# Shaping a minibinder against dimethyladenosine transferase

The binder covers a surface of an actinomycete dimethyladenosine transferase where a helix and nearby loops present phenylalanine, leucine and methionine side chains, bordered by arginines and a stretch of sheet. All structures and binding effects described here come from computation, and none has been measured at the bench.

Target sequence: MTPADHAVIAGRTVTASTVVAAPAAEVFALLADPHRHHEFDGSGTVRAAVTGPDRLGPGDRFSMSMRIGMPYRVTNSVVEFEQDRRIAWCHFAKAIWRYELDPVDGGTRVTETFDYGGSRFARGMELMKFPQGNAKSIRDTLRRLVTIFGAPA

Starting binder, 92 residues: NEIERLLYILEVFFEQLIEVLEDMQEIMEALEEAEEEEEEEGDPEGPDGETLSEIIDELKEKLKMLMQELIFVFNMIFIIIIKLIREIEKEE

The predicted pose of the binder on its target:
């Protein structure tokens, strides 16, 4: 079984990891460019109509078109930032999407986390099975990252 | 029962809708008060170095985020109502 097939739902977080055959700086450059998020997004909700800087820094904001029943615009704010190691953003619902990068032999371990514990909508999300849906989305995102950067040997 | 489950979920989101609306009312009242003070006193700096204009901008940004929360909760309610209609049609 690959690491990307084991998303863990616990404590109002959903987490999975994989290893890609690329340096952390190369992976981080993709994650920090919101105009490229559609390339790896496993949820199917991110569209290419994105506004924001070409390279995210601490506190930067970026907006995108999303679809939940109806299309609408969402603004994300960068809330965690450590160059080449960690980037996280959240939107109005105060749910956090986090990427953590750890150098390993042959590449980089990429950990993606959806943390919804701070959202007023956490219970409603659980009743609607959003954590389970996001587990699938995270696994798909990590698989796309492996396709983009290559699997380790 | 699926209908009872969906009605419970709908109740949860209506409670969240009320919370969003109450927060919006608080922000709108604070914004009105800050705008009245700016009209009367200009744009003085407060103890923390923040001007009234900067405070007003922050309140407007908070209101913008609450509007997005409102749109989200309405979308959830709409989705749940559609699911309810479909479940009721199954029982006929």
């Amino acid at each position: 079984m690959t690491p990307a097939d084991h998303a863990v739902i616990a404590g109002r977080t959903v987490t999975a990891s994989t290893v890609v055959a690329a340096p952390a700086a190369e992976v981080f450059a993709l994650l920090a460019d919101p105009h490229r998020h559609h390339e790896f997004d496993g949820s199917g909700t991110v569209r290419a109509a994105v506004t924001g800087p070409d390279r995210l820094g601490p506190g930067d904001r970026f907006s995108m078109s999303m679809r939940i029943g109806m299309p609408y615009r969402v603004t994300n704010s960068v809330v965690e930032f450590e160059q080449d190691r960690r980037i996280a953003w959240c939107h109005f619902a105060k749910a956090i999407w986090r990427y953590e990068l750890d150098p390993v032999d042959g590449g980089t371990r990429v950990t993606e986390t959806f943390d919804y514990g701070g959202s007023r909508f956490a219970r409603g999300m659980e009743l609607m099975k959003f954590p389970q849906g996001n587990a699938k989305s995270i696994r798909d995102t990590l698989r796309r990252l492996v396709t983009i950067f290559g699997a380790p040997a | 029962n699926e209908i009872e489950r969906l009605l419970y979920i709908l109740e949860v989101f209506f409670e969240q809708l009320i919370e969003v609306l109450e927060d919006m009312q608080e922000i709108m009242e604070a914004l009105e008060e800050a705008e009245e003070e700016e009209e009367e006193e200009g744009d003085p700096e407060g103890p923390d170095g923040e001007t009234l204009s900067e405070i007003i901008d922050e309140l407007k940004e908070k209101l913008k985020m609450l509007m997005q929360e409102l749109i989200f909760v309405f979308n959830m309610i709409f989705i749940i109502i559609i699911k309810l209609i479909r479940e009721i049609e199954k029982e006929e």

The binder's first helix runs along target Arg120 to Met128, while its second meets target Phe92, Phe121 and Phe130 and reaches Arg61. Each step mutates the parent, the best design so far, and is judged against it.

## Step 1: E19G+E69D+N75F

What comes of removing one acid, shortening another and adding a ring?

Result: Binding is expected to stay about the same, so the parent stands. Binder Gly19 gives up the salt bridge to target Arg120. Binder Asp69 trades target Phe92 for a salt bridge to Lys94, and Phe75 settles against target Met70 and Tyr72. Gains and losses may cancel.

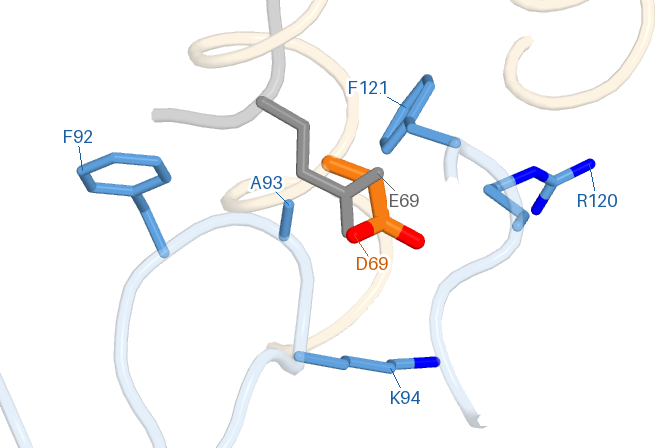
E69D, with the old side chain gray, the new one orange, and target residues including Phe92, Lys94 and Arg120 blue. Dashes in these pictures mark polar contacts in a single prediction; the description keeps to bonds found in a majority of the models.

## Step 2: E69Q+I80V

How does the second helix fare with an acid neutralized and an isoleucine trimmed?

Result: The pair is expected to help, and this design becomes the parent. Binder Gln69 replaces the salt bridge to target Arg120 with a hydrogen bond and adds another to the backbone of target Phe92. An amide can donate hydrogen bonds where a carboxylate cannot, a plausible source of the gain. Binder Val80 keeps the contact with target Met128, and neither mutation is tested alone.

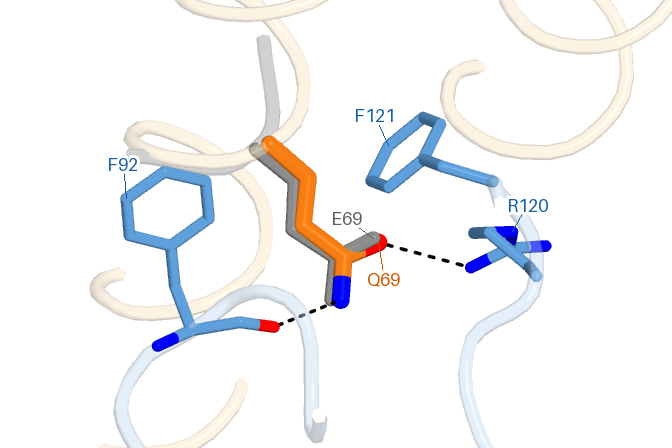
E69Q beside target Phe92, Arg120 and Phe121.

## Step 3: F13N+Q16S

Do smaller, polar side chains suit the first helix?

Result: They are expected to hurt and are dropped. Binder Phe13 lies against target Gly124 and Met128, which Asn13 only grazes. Binder Ser16 still meets target Phe121 but loses the hydrogen bond to the Arg120 backbone, probably for lack of reach.

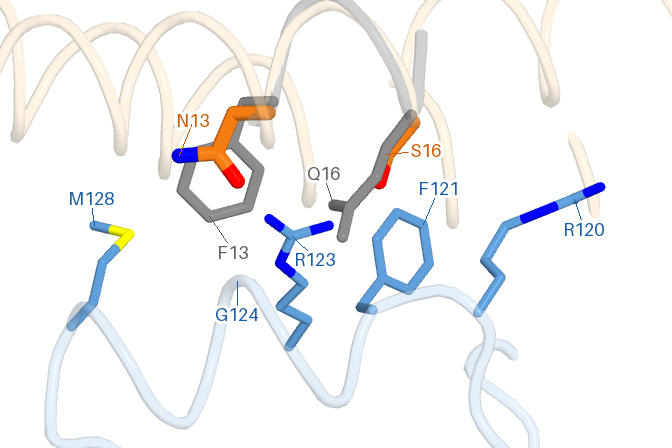
F13N and Q16S with target Arg120, Phe121, Gly124 and Met128.

## Step 4: V20W+F72Y

What if each helix takes a larger side chain?

Result: This is expected to hurt badly, and the parent stays. In the parent, binder Val20 touches target Arg120, and Phe72 nestles among target Phe92, Phe121 and Phe130. The mutant cannot be placed reliably on the target, so a buried hydroxyl or a crowded tryptophan is only a guess at the cause.

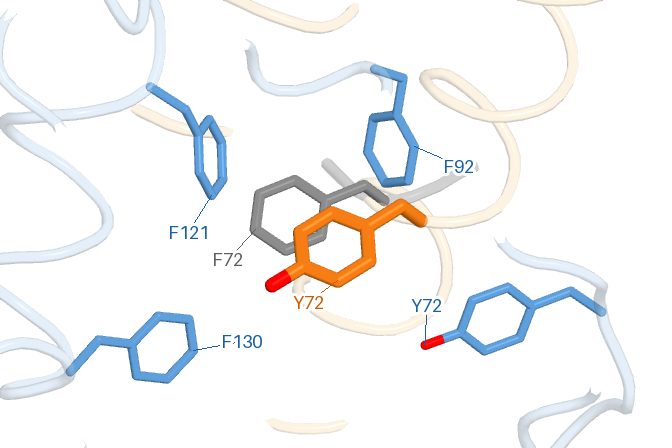
Binder F72Y with target Tyr72, Phe92, Phe121 and Phe130.

## Step 5: I9V+E61M+Q69E

What happens when binder position 69 regains its charge, 61 loses its own and 9 shrinks?

Result: The combination is expected to hurt and is set aside. Binder Glu69 recovers the salt bridge to target Arg120 but loses Phe92, backbone hydrogen bond included. Binder Val9 no longer reaches target Met128, and Met61 touches target Arg61 without pairing charges. Any of these losses could contribute.

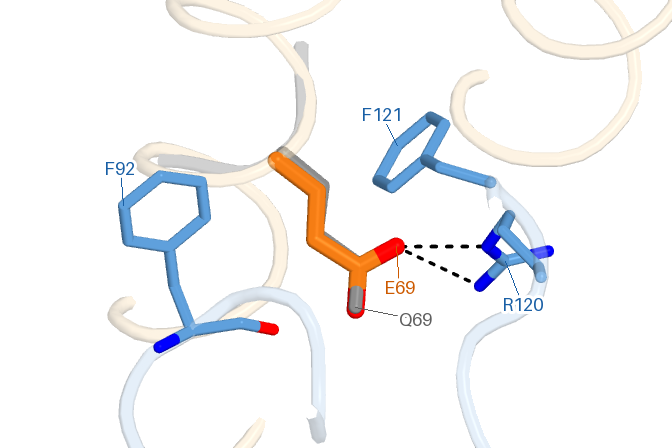
Q69E near target Phe92, Arg120 and Phe121.

## Step 6: F72V+N75V

How do valines serve on neighboring turns of the second helix?

Result: They are expected to hurt severely, and neither is kept. Binder Val72 retains target Phe92 but loses Phe121 and Phe130, likely leaving the aromatic cluster underfilled. Binder position 75 only brushes the target before and after.

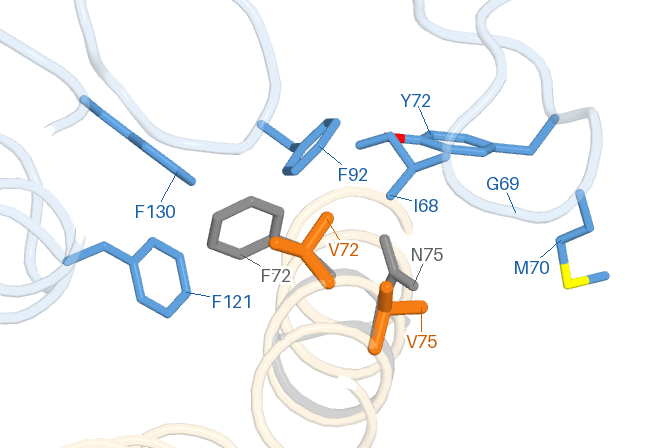
F72V and N75V with target Ile68, Phe92, Phe121 and Phe130.

## Step 7: Y8W+D23Q+Q69L

What follows from a bigger ring, a neutralized acid and a leucine in place of an amide?

Result: Together they are expected to hurt greatly, so the parent remains. Its Tyr8 hydrogen-bonds to target Arg123, its Asp23 pairs with target Arg120, and its Gln69 links target Arg120 and the Phe92 backbone. Disrupting these polar links may be the cause, but the mutant yields no trustworthy bound structure to check.

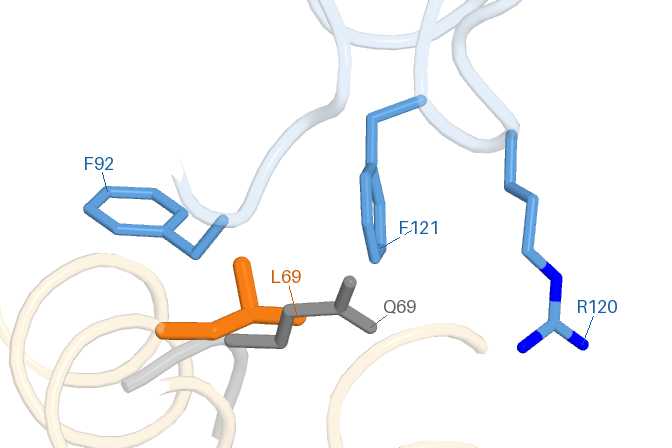
Q69L with target Phe92, Arg120 and Phe121.

## Step 8: F72L+N75T

Can leucine stand in for phenylalanine, and threonine for asparagine?

Result: The exchange is expected to hurt and is discarded. Binder Leu72 holds target Phe92 and Phe121 but misses Phe130, while Thr75 loses an already faint contact. The penalty is milder than with the valines, suggesting that leucine fills more of the cluster.

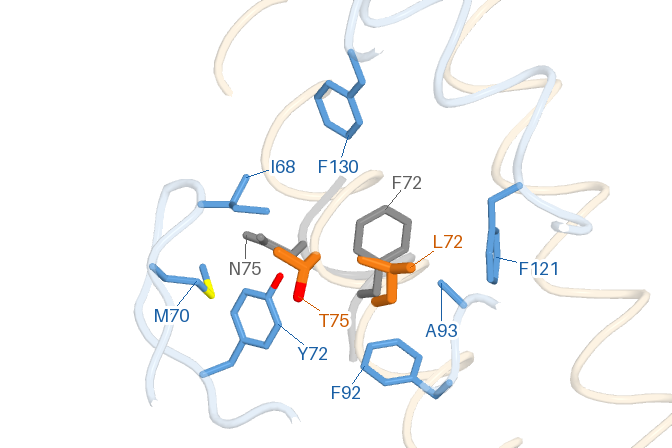
F72L and N75T with target Ile68, Met70, Phe92, Phe121 and Phe130.

## Step 9: E19W+V20Q

What if adjacent binder residues swap character, one turning hydrophobic and the other polar?

Result: The swap is expected to hurt, leaving the parent in place. Binder Trp19 forfeits the salt bridge to target Arg120 and finds no lasting partner. Binder Gln20 replaces valine's nonpolar contact with a hydrogen bond to that arginine, apparently too little compensation.

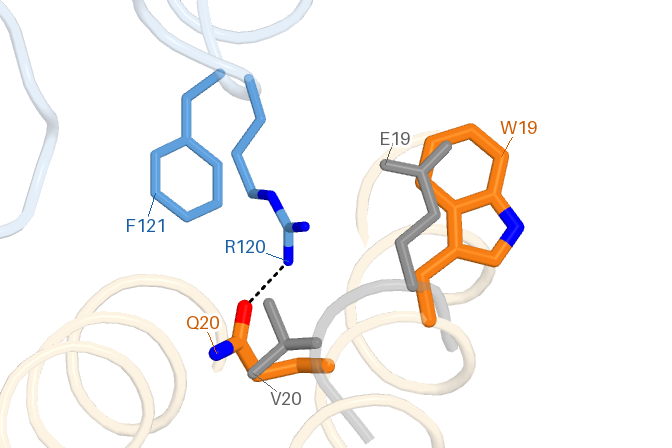
E19W and V20Q beside target Arg120 and Phe121.

## Step 10: Q16I+M65S+N75T

How does the binder respond to isoleucine in one helix and small hydroxyl side chains in the other?

Result: Little change is expected, and the parent is retained. Binder Ile16 rests against target Arg120 and Phe121 without the backbone hydrogen bond. Binder Ser65 gives up most of methionine's contact with target Phe92 and Lys94, and Thr75 makes no stable contact. The lost interactions seem dispensable in this combination.

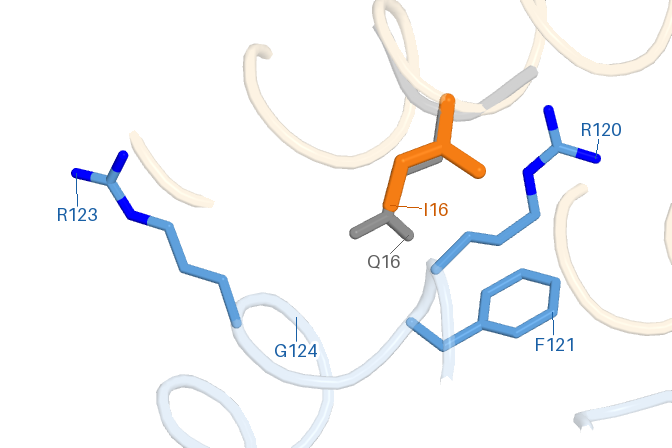
Q16I with target Arg120, Phe121, Arg123 and Gly124.

## Step 11: Q16N+E61F+I71V

What is the effect of shortening two side chains and replacing an acid with a ring?

Result: These mutations are expected to help, and all pass into the new parent. Binder Asn16 preserves glutamine's contacts. Binder Phe61 lies against target Arg61 and Thr75, while binder Glu58 takes over the salt bridge to Arg61. Binder Val71, Met65 and Gln68 gain contact with target Tyr72, Thr75 and Val74, respectively, though Met65 leaves target Lys94. Broader coverage of the strands may explain the gain, but no single mutation can claim it.

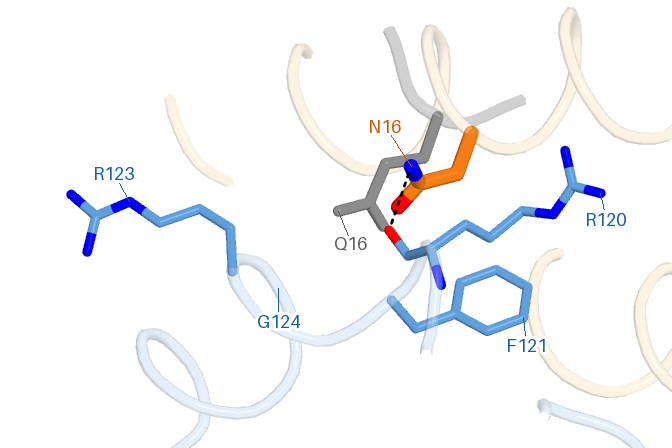
Q16N with target Arg120, Phe121, Arg123 and Gly124.

## Step 12: V12L+Q68L+M76Q

Where do two new leucines and a glutamine leave the design?

Result: The set is expected to hurt sharply and is rejected. In the parent, binder Val12 meets target Leu127, Gln68 hydrogen-bonds to target Thr75, and Met76 touches target Phe130. Polar glutamine may suit that last ring poorly, or Leu12 may crowd its site, but the mutant's placement is too uncertain to tell.

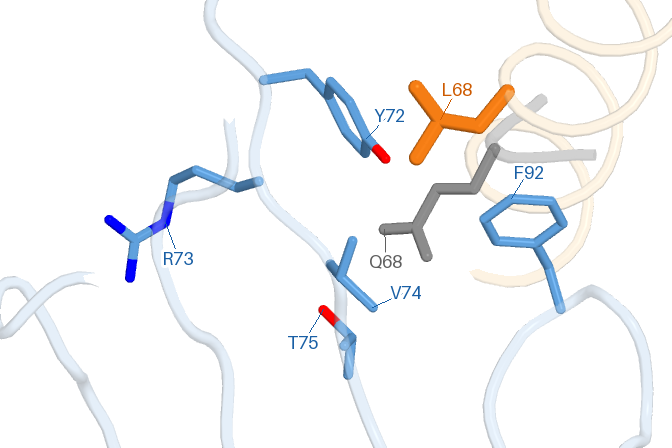
Q68L near target Val74, Thr75 and Phe92.

## Step 13: L17K+E22V+K64E

Does redistributing charge across the helices matter?

Result: It is expected neither to help nor to hurt, so the parent carries on. Binder positions 17 and 22 have no persistent target partner in either form, and position 64 only skims target Thr75, which fits the indifference.

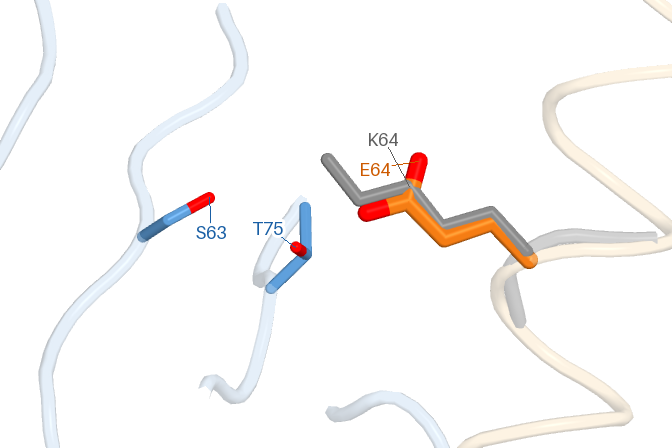
K64E beside target Ser63 and Thr75.

## Step 14: D57S+Q68L

How does leucine at binder position 68 fare in different company?

Result: No real difference is expected, and the pair is not adopted. Binder Leu68 keeps target Val74 and Phe92 but loses hydrogen bonding to Thr75, which binder Met65 also leaves. Binder position 57 stays out of contact. This tolerance points toward V12L or M76Q as the trouble in step 12.

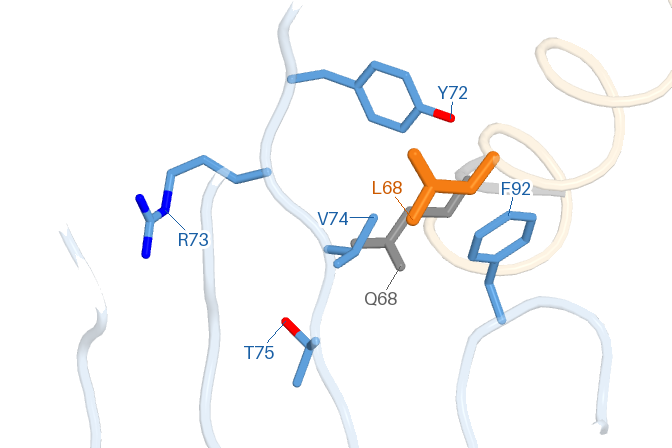
Q68L with target Tyr72, Val74, Thr75 and Phe92.

## Step 15: Q69L+F72K

What if an amide becomes hydrophobic while a nearby ring becomes a charge?

Result: This is expected to hurt heavily, and the parent is unchanged. No dependable complex emerges. Leucine cannot reproduce binder Gln69's hydrogen bonds, and lysine would bring charge among the target phenylalanines that hold binder Phe72, so either could be responsible.

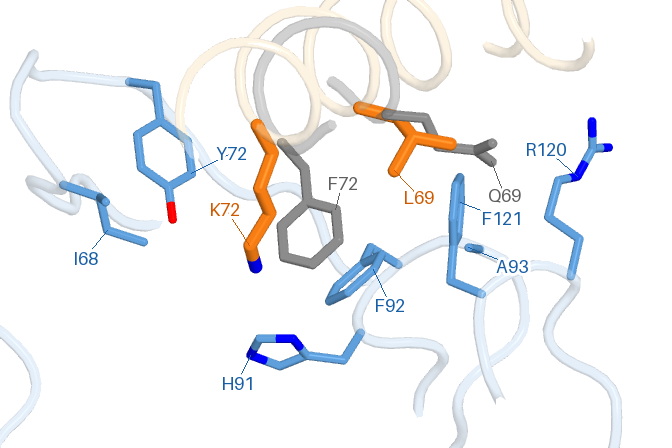
Q69L and F72K with target Phe92, Ala93, Arg120 and Phe121.

## Step 16: E58D+L66E

What does the second helix make of one shortened acid and one new one?

Result: Expected binding holds level, and neither mutation is carried forward. Binder Asp58 loses the salt bridge to target Arg61, while Glu66 forms one with target Arg120, which leucine hardly reached. One may offset the other.

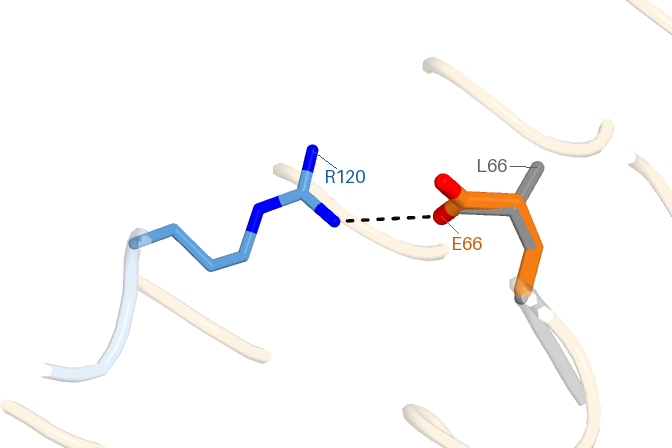
L66E beside target Arg120.

## Step 17: D23E+F61Y

Do an extra methylene and an extra hydroxyl shift the balance?

Result: The expected effect is neutral, so the parent stays. Binder Glu23 maintains the salt bridge to target Arg120, and Tyr61 covers target Arg61 and Thr75 as phenylalanine does. Both sites appear to accept a close relative.

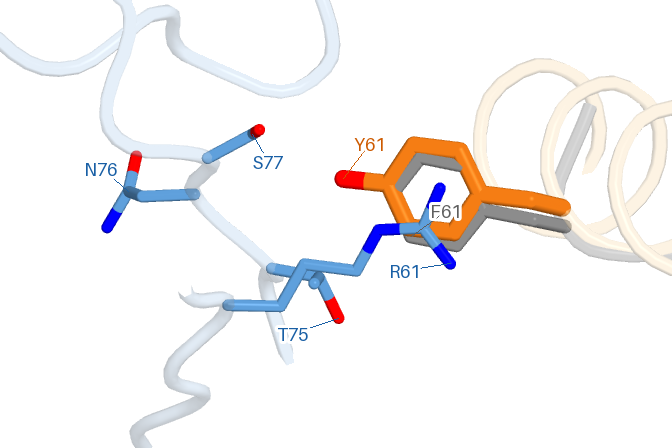
Binder F61Y with target Arg61, Thr75 and Ser77.

## Step 18: L7K+M65N+Q68L

How does the design fare when two hydrophobic residues turn polar and a polar one turns hydrophobic?

Result: It is expected to bind much like the parent, which is kept. Binder position 7 remains off the interface, and Asn65 holds target Phe92 but loses Thr75. Binder Leu68 exchanges hydrogen bonding to target Thr75 for contact with target Tyr72, perhaps an even trade.

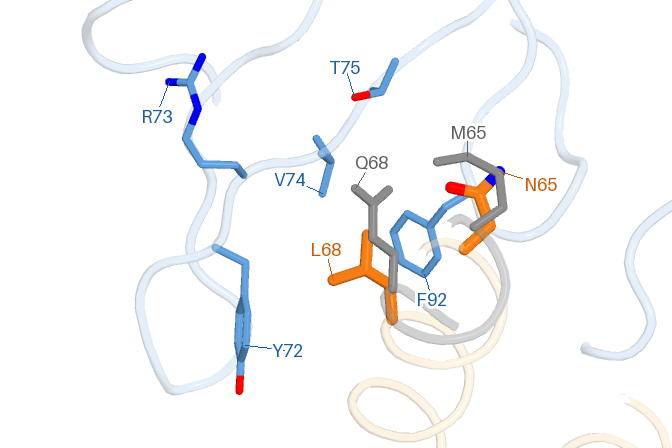
Q68L and M65N with target Tyr72, Val74, Thr75 and Phe92.

## The final design: Q16N+E61F+E69Q+I71V+I80V

The best design comes from step 11 and includes the mutations of step 2. It is predicted to bind better than the start, with a confidently modelled interface.

Final sequence: NEIERLLYILEVFFENLIEVLEDMQEIMEALEEAEEEEEEEGDPEGPDGETLSEIIDELKFKLKMLMQQLVFVFNMIFIVIIKLIREIEKEE

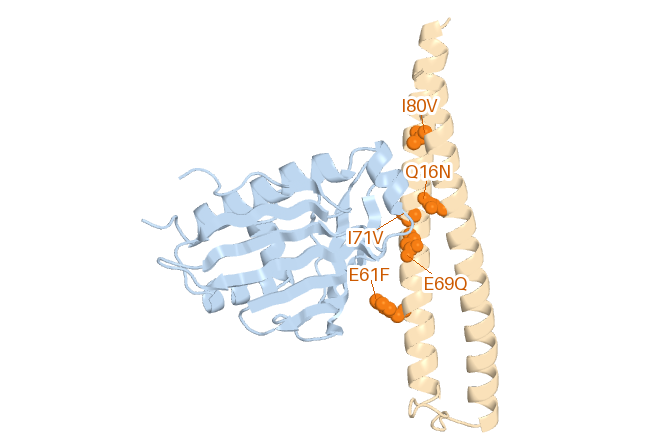
The final complex, with the target pale blue, the binder pale orange and side chains that differ from the start as orange spheres.

## What does this target want from a binder?

The predictions favor phenylalanine at binder position 72, amid target Phe92, Phe121 and Phe130. Every design with valine, leucine, tyrosine or lysine there fares worse, although each carries another mutation. Beside it they favor binder Gln69, whose amide links target Arg120 and the Phe92 backbone. Both designs with leucine there fare far worse.

Around this center, the favored design keeps hydrophobic binder residues at 9, 12, 13, 76 and 80 against target Leu127, Met128 and Phe130, and acids at binder 19 and 23 beside target Arg120. It covers the target's strands with an aromatic ring at binder 61, supported by Glu58 and Val71. Binder positions 16, 65 and 68 accept more varied chemistry.

On the evidence of combined mutations, the predictions favor avoiding polar replacements at binder 13 and 76, tryptophan at 20, and any loss of the plain aromatic ring at 72.